# Side-chain replacements in a nanobody against a bacterial DUF6876 protein

The target was a bacterial DUF6876 domain-containing protein.

Target sequence: MSDLLPIASRNQYTDGVQYLAEHGEAYWLIDAIASWQTDPRVSQDAMLQQFQFWTLTVNDDHSARLVCERDEGNVALTQDIPFTDFPLKRVKLYFQNGVVLLPSEY

Starting nanobody, numbered sequentially rather than by an antibody scheme: QWQLVESGGGLVQAGGSLRLSCTASGFTFDFLMMGWYRQTAGNEREWVALIFGNGNPAYADSVKGRFTISRDNAKNTVYLQMNSLKPEDTAVYYCAARDLRGFDRRHWGQGTPVTVSS

Backbone model:
Amino acid sequence: MSDLLPIASRNQYTDGVQYLAEHGEAYWLIDAIASWQTDPRVSQDAMLQQFQFWTLTVNDDHSARLVCERDEGNVALTQDIPFTDFPLKRVKLYFQNGVVLLPSEY
Amino acid sequence: QWQLVESGGGLVQAGGSLRLSCTASGFTFDFLMMGWYRQTAGNEREWVALIFGNGNPAYADSVKGRFTISRDNAKNTVYLQMNSLKPEDTAVYYCAARDLRGFDRRHWGQGTPVTVSS
């Protein structure tokens, strides 16, 4: 079953996102985004089906919050992450047409 | 300096139609997510419709089936065709644009009033 494989293999991602995942040990972040795609809060939302704004913010205590927005200030969901050693305080990703991409790659 | 210029608002009877236009300048149009919001007095702006550079649209449930958003890349213009208008569609309609390449903030036009009378 596809649930027995890495979730990242179900969705595509750009070369820039691959570099981020490899060097930040952050395939879990791609997997988290992918895992939300089948949730009705996402799959039944008209804006999120066209485009998704994803932001990961890492706190000084190494906890983090993953936020999906429909547009600026319009939060659709949040996911609290108890611990990560992700190397950046903040990263922004897009999801469109089954692909995770960096804003610079749009 | 960027500009968003709306036009096409006015007074129309219920059941009628209007077409709003928004022309963008000072942007790279292909990277713009553009849309329409509307606002009544005392309320926050409400999302109506949006369209991406590839032409893919999304609609608020309240307008789905009645409104159509489209874009003409040659004219740097986005249109909102509003059919089967209802009195509750009365609002000031704002064009909005956001440059997705730069993860830019949302920019607003000046607004164009629409009044739908019974």

All structures and changes in binding described here came from computation, not from measurement.

## D to L at position 30 and F to D at position 103

The first mutant combined D to L at position 30, in CDR1, with F to D at position 103, in CDR3. It was predicted to bind more tightly and became the working design.

Position 30 had no lasting contact with the target in either form. F103 had rested against target F53, K92, Y94 and P103, whereas D103 kept the K92 and P103 contacts and formed a salt bridge to the lysine. Charge pairing may have repaid the loss of aromatic surface, but neither replacement was tested alone.

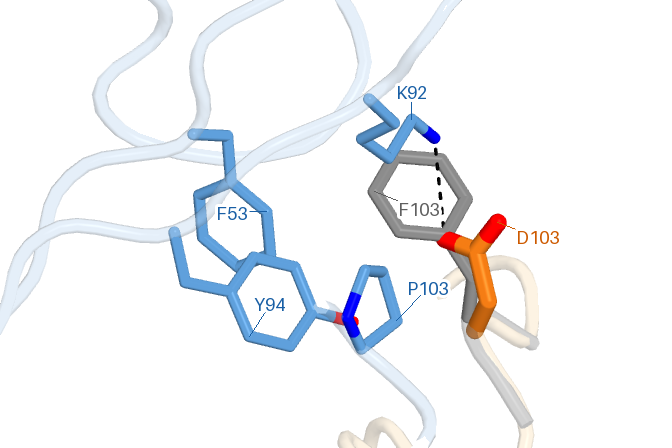
F to D at position 103, with the old side chain in gray, the new one in orange, and target F53, K92, Y94 and P103 in blue. Here and below, any dashes link polar atoms that lie close in one sampled model; the description keeps to bonds found in a majority of the models.

## R to Y at position 105

Changing R to Y at position 105, in CDR3, weakened predicted binding, so the arginine stayed. Both residues only grazed target E72. Elsewhere, binder R98 gained contact with E72, while binder D103 lost contact with target P103 and ceded its salt bridge with target K92 to its neighbor D104. The cost may therefore have come from an indirect rearrangement of the loop.

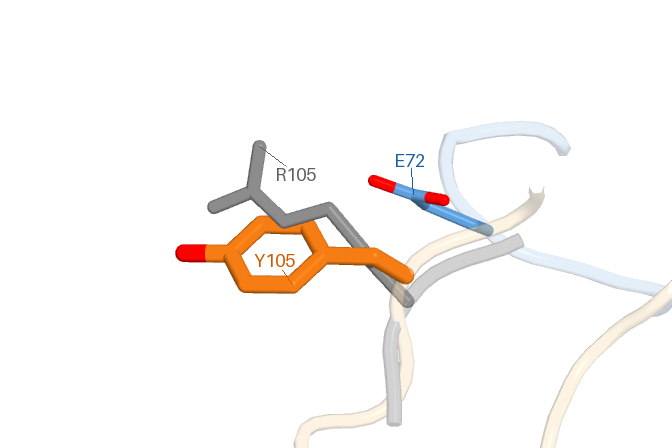
R to Y at position 105, beside target E72.

## A to R at position 58 and Y to H at position 59

With A to R at position 58 and Y to H at position 59, both in CDR2, the nanobody was predicted to bind far more weakly, and the pair was dropped. A58 had lightly touched target A46 and Q50, and Y59 had brushed A46. The mutant could not be placed reliably on the target. A long arginine might have crowded this edge, though its effect could not be separated from the histidine's.

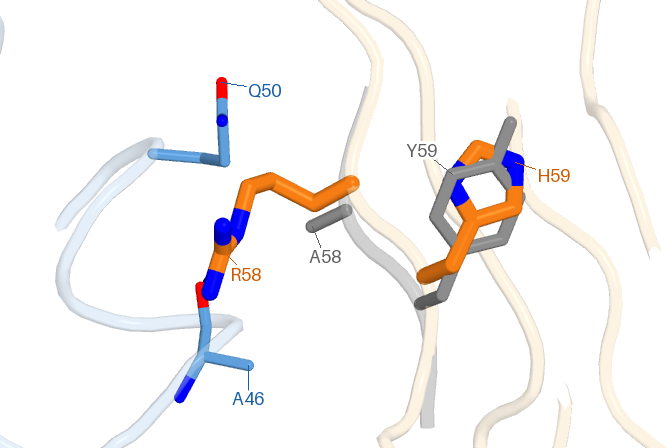
A to R at position 58 and Y to H at position 59, with target A46 and Q50.

## F to S at position 52

The mutant with F to S at position 52, in CDR2, was predicted to bind more weakly and was set aside. The phenyl ring had lain against target Q50 and F51, while serine scarcely reached target Q96. Binder M33, L50 and A58 picked up contacts, but binder D103 lost its salt bridge to target K92 and its contact with P103. A small hydroxyl side chain was probably a poor substitute for a ring beside the aromatic F51.

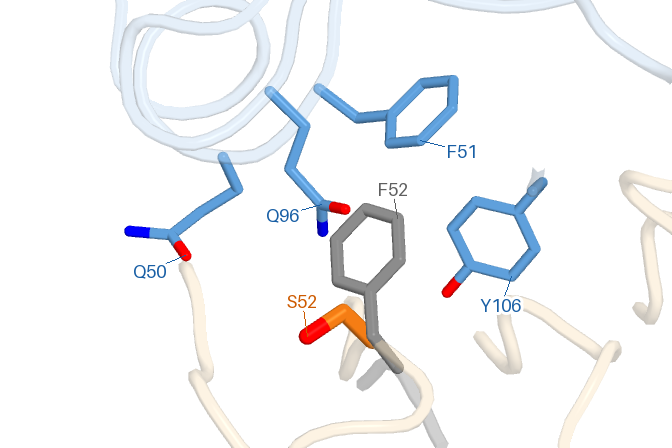
F to S at position 52, with target Q50, F51, Q96 and Y106.

## L to G at position 50

Predicted binding fell sharply with L to G at position 50, in CDR2, and the leucine was kept. It had made a hydrophobic contact with target M47, and without it no dependable complex emerged. Glycine has no side chain to cover a methionine, and its flexibility may also have loosened the binder's strand.

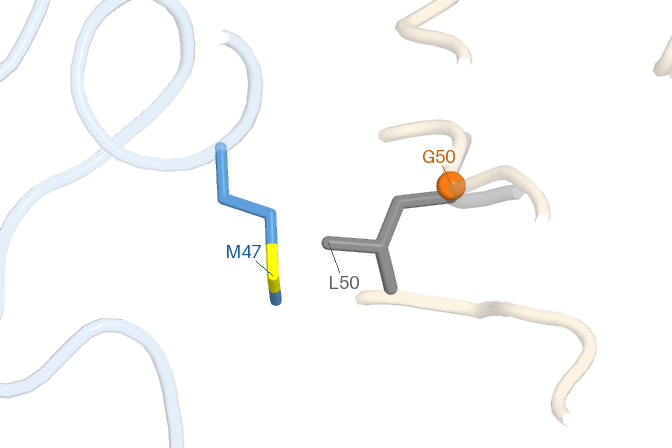
L to G at position 50, next to target M47.

## G to R at position 53

The replacement of G to R at position 53, in CDR2, gave a mutant predicted to bind more tightly, which became the working design. Glycine had made no stable contact, but arginine lay against target Y106 and hydrogen-bonded to its backbone. Binder R98 also gained contact with target E72, while binder D103 lost target P103. Extending the interface to the target's last residue was a plausible source of the gain.

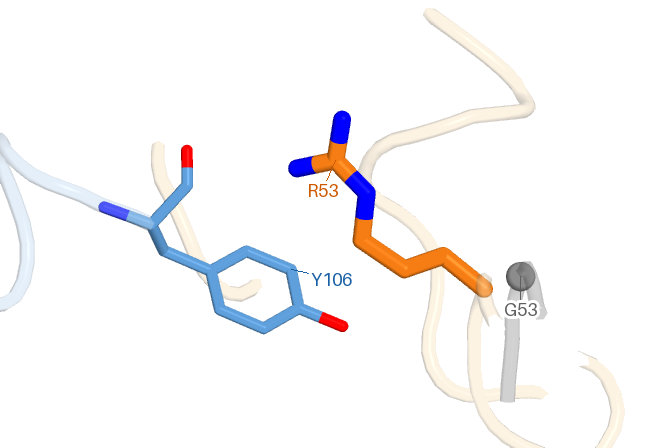
G to R at position 53, with target Y106.

## F to L at position 31 and R to F at position 53

Pairing F to L at position 31, in CDR1, with R to F at position 53 led to much weaker predicted binding, and neither was adopted. F31 had only skimmed target Y106, which R53 had held by packing and a hydrogen bond. The mutant's placement was uncertain. Altering both neighbors of Y106 may have disrupted that edge, but the share of each replacement was unknown.

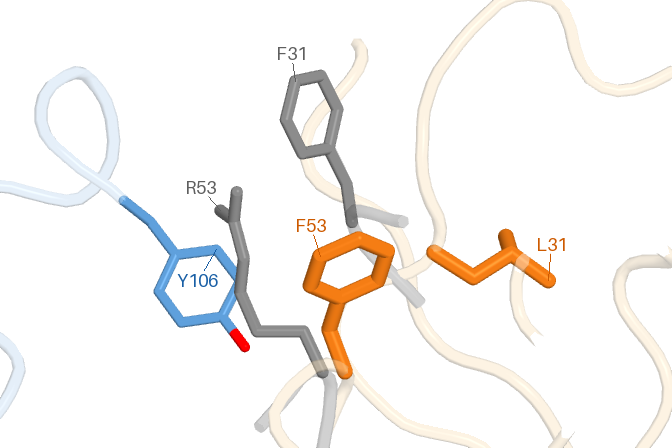
R to F at position 53 and F to L at position 31 near target Y106, with the mutant overlaid on the earlier design's pose.

## R to G at position 98

After R to G at position 98, in CDR3, the nanobody was predicted to bind far more weakly, leaving the working design unchanged. R98 had formed a salt bridge with target D71 and leaned on F53 and E72, despite the nearby positive charge of target K92. The glycine mutant had no well-defined binding position. Arginine probably suited this spot by offering both a charged tip for the aspartate and a long stem for packing.

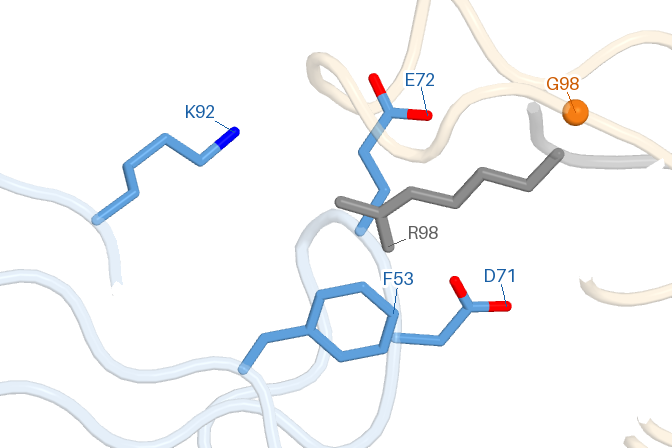
R to G at position 98, superimposed on the earlier design's pose, with target F53, D71, E72 and K92.

## F to L at position 52 and L to T at position 100

A mutant carrying F to L at position 52 and L to T at position 100, in CDR3, was predicted to bind much more weakly and was discarded. L100 had nestled among target F51, F53, Y94 and Y106, with a backbone hydrogen bond to Y94, and F52 had covered Q50 and F51.

The modelled nanobody now sat elsewhere, with L52 against target D31, and T100 against D31 and A32 with a backbone hydrogen bond to Q79. This move more likely reflected loss of the original fit than a useful second site.

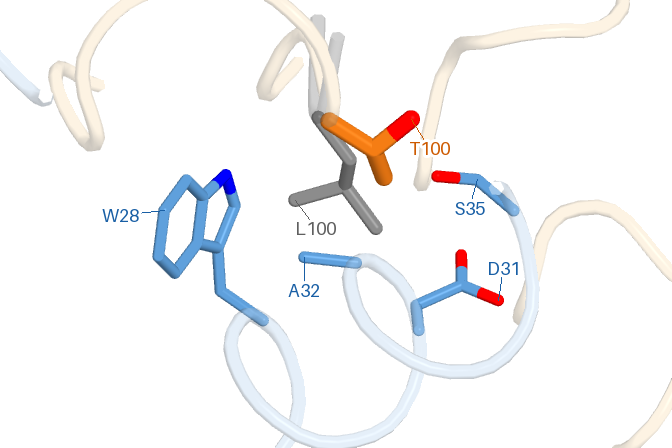
L to T at position 100, with the old binder overlaid on the new pose beside target W28, D31, A32 and S35.

## D to V at position 104

Far weaker binding was predicted for D to V at position 104, in CDR3, so the aspartate remained. In the working design at this stage, D104 formed a salt bridge with target K92. The mutant docked differently, with V104 against target W28 and I81 and a hydrogen bond between its backbone and that of F83. Valine could not pair with the lysine, and its branched shape may also have altered the loop.

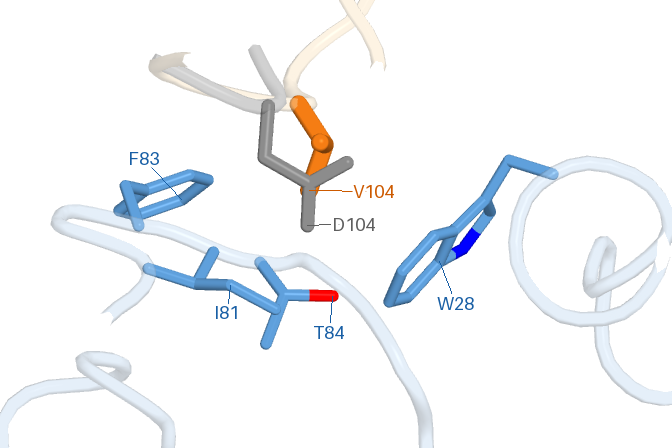
D to V at position 104, with the old binder placed on the new pose near target W28, I81, F83 and T84.

## L to K at position 100

On its own, L to K at position 100 greatly weakened predicted binding and was not carried forward. Leucine had filled the space among target F51, F53, Y94 and Y106, whereas lysine gave no trustworthy arrangement of the two proteins. Burying a charged amine means stripping away its water, a cost that these rings apparently did not repay.

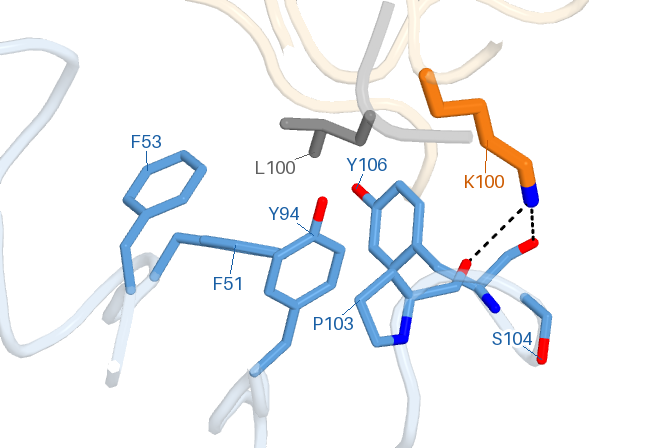
L to K at position 100, among target F51, F53, Y94, P103, S104 and Y106.

## F to S at position 52 and L to S at position 100

Combining F to S at position 52 with L to S at position 100 produced a mutant predicted to bind far more weakly, and the working design stood. The original side chains had together covered target Q50 and the aromatic cluster. With two serines, no convincing complex was found, consistent with the loss of much nonpolar surface.

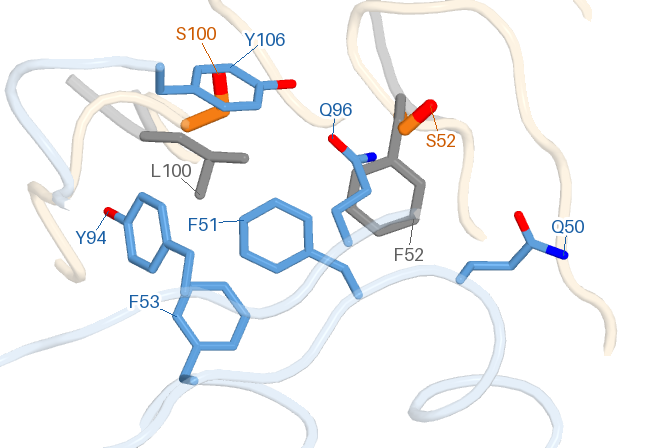
L to S at position 100 and F to S at position 52, overlaid on the earlier design's pose, with target Q50, F51, F53, Y94, Q96 and Y106.

## P to Y at position 57

With P to Y at position 57, in CDR2, the nanobody was predicted to bind more tightly, and the tyrosine joined the working design. P57 had by then only a marginal contact with target Q50, while Y57 made a backbone hydrogen bond to it. Binder N56 also settled against Q50, hydrogen-bonding to its side chain and backbone, as binder A58 lost contact with it. The benefit may have come from releasing proline's constraint on the backbone more than from the new ring.

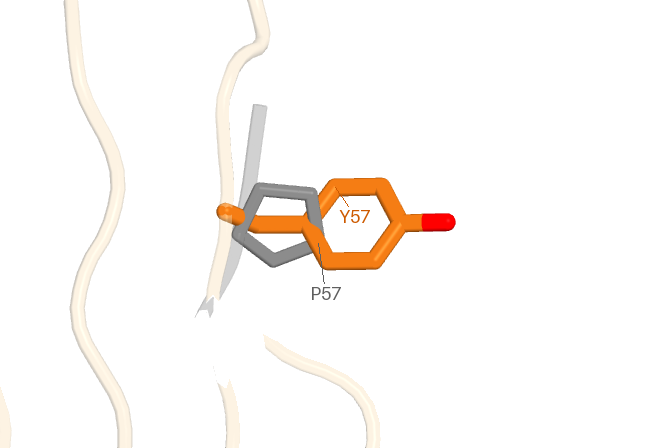
P to Y at position 57, with no target residue near enough to be drawn.

## G to L at position 102

Tighter binding was predicted for G to L at position 102, in CDR3, and this mutant became the working design. Neither residue held a steady contact with the target, so direct packing did not explain the result.

Nearby, binder R101 gained a hydrogen bond to the backbone of target Y106, and binder D103 packed against target K92 and took over the salt bridge from D104. Binder R98 lost its contact with target E72. Leucine, being less flexible than glycine, may have steadied a favorable loop shape.

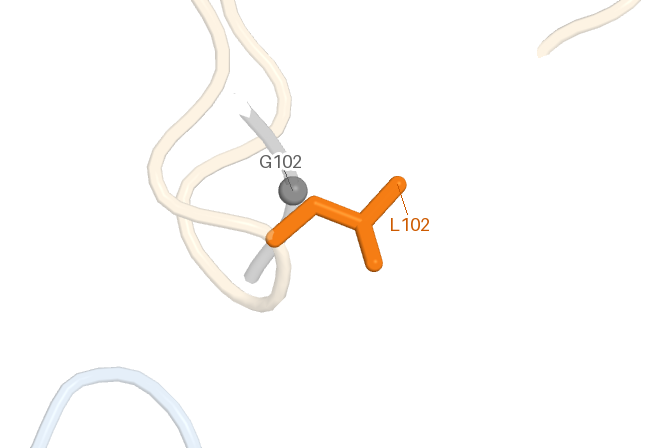
G to L at position 102, with no target residue within drawing range.

## R to P at position 53

The mutant with R to P at position 53 was predicted to bind about as tightly as the working design, which kept its arginine. Proline lost the hydrogen bond to target Y106 but still rested against that residue, and binder M33 gained contact with target D71. This suggested that touching Y106 mattered more than arginine's charge or hydrogen bond.

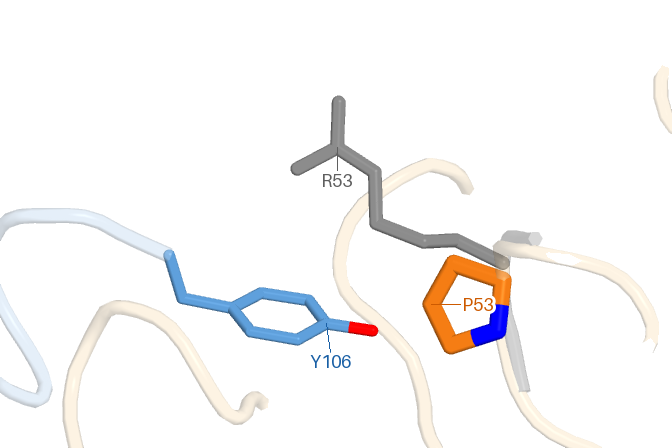
R to P at position 53, beside target Y106.

## F to S at position 52 in a later background

When F to S at position 52 was repeated in the design now carrying R53, Y57 and L102, it was predicted to bind far more weakly and was again rejected. The ring that had covered target Q50 and F51 was gone, and this time no reliable placement remained. The contacts did not show why the penalty was larger, but the intervening gains had evidently not made the ring dispensable.

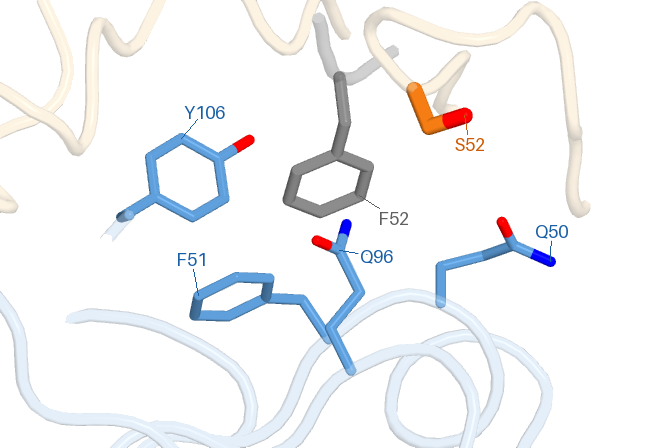
F to S at position 52, shown with target Q50, F51, Q96 and Y106.

## F to L at position 52 and R to S at position 98

Together, F to L at position 52 and R to S at position 98 made predicted binding much weaker, and neither was kept. L52 preserved the contacts with target Q50 and F51, but S98 lost the packing against target F53 and the salt bridge to D71. The nanobody shifted, breaking the hydrogen bond from its R53 to target Y106 and parting its N56 from target Q50. Loss of R98 was the likelier cause, given the earlier glycine mutant, although a cost from L52 could not be excluded.

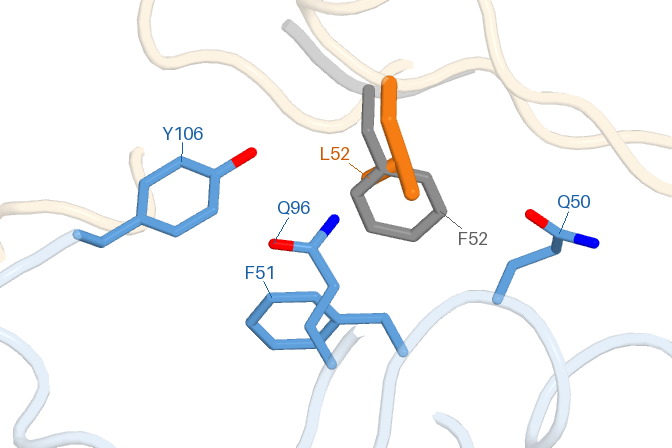
F to L at position 52, with target Q50, F51, Q96 and Y106.

## The final design

The best design carried D to L at position 30, G to R at position 53, P to Y at position 57, G to L at position 102 and F to D at position 103. It was predicted to bind far more tightly than the starting nanobody, with a confidently modelled interface.

Final sequence: QWQLVESGGGLVQAGGSLRLSCTASGFTFLFLMMGWYRQTAGNEREWVALIFRNGNYAYADSVKGRFTISRDNAKNTVYLQMNSLKPEDTAVYYCAARDLRLDDRRHWGQGTPVTVSS

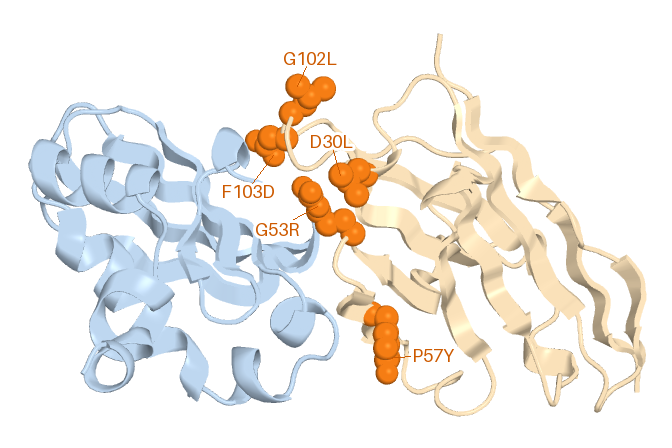
The whole final complex, with the target in pale blue, the binder in pale orange and the side chains that differ from the start as orange spheres.

## What the predictions favored

The predictions favored a hydrophobic center, with binder L100 among target F51, F53, Y94 and Y106, binder F52 over target Q50 and F51, and binder L50 and W47 against target M47. Around it they favored complementary charges: binder R98 and R106 paired with target D71, and an aspartate at position 103, with D104 beside it, faced target K92.

At the rim, arginine or proline at position 53 served equally well against target Y106. Tyrosine at 57 and leucine at 102 seemed to help indirectly, by positioning binder N56, R101 and D103 for polar contacts.

The replacements to avoid were those that cut positions 50, 52 or 98 down to glycine or serine, put lysine at 100, or exchanged D104 for valine or R105 for tyrosine. Small polar residues at 100, R58 with H59, and L31 with F53 in the binder were also disfavored, though these were seen only in double mutants.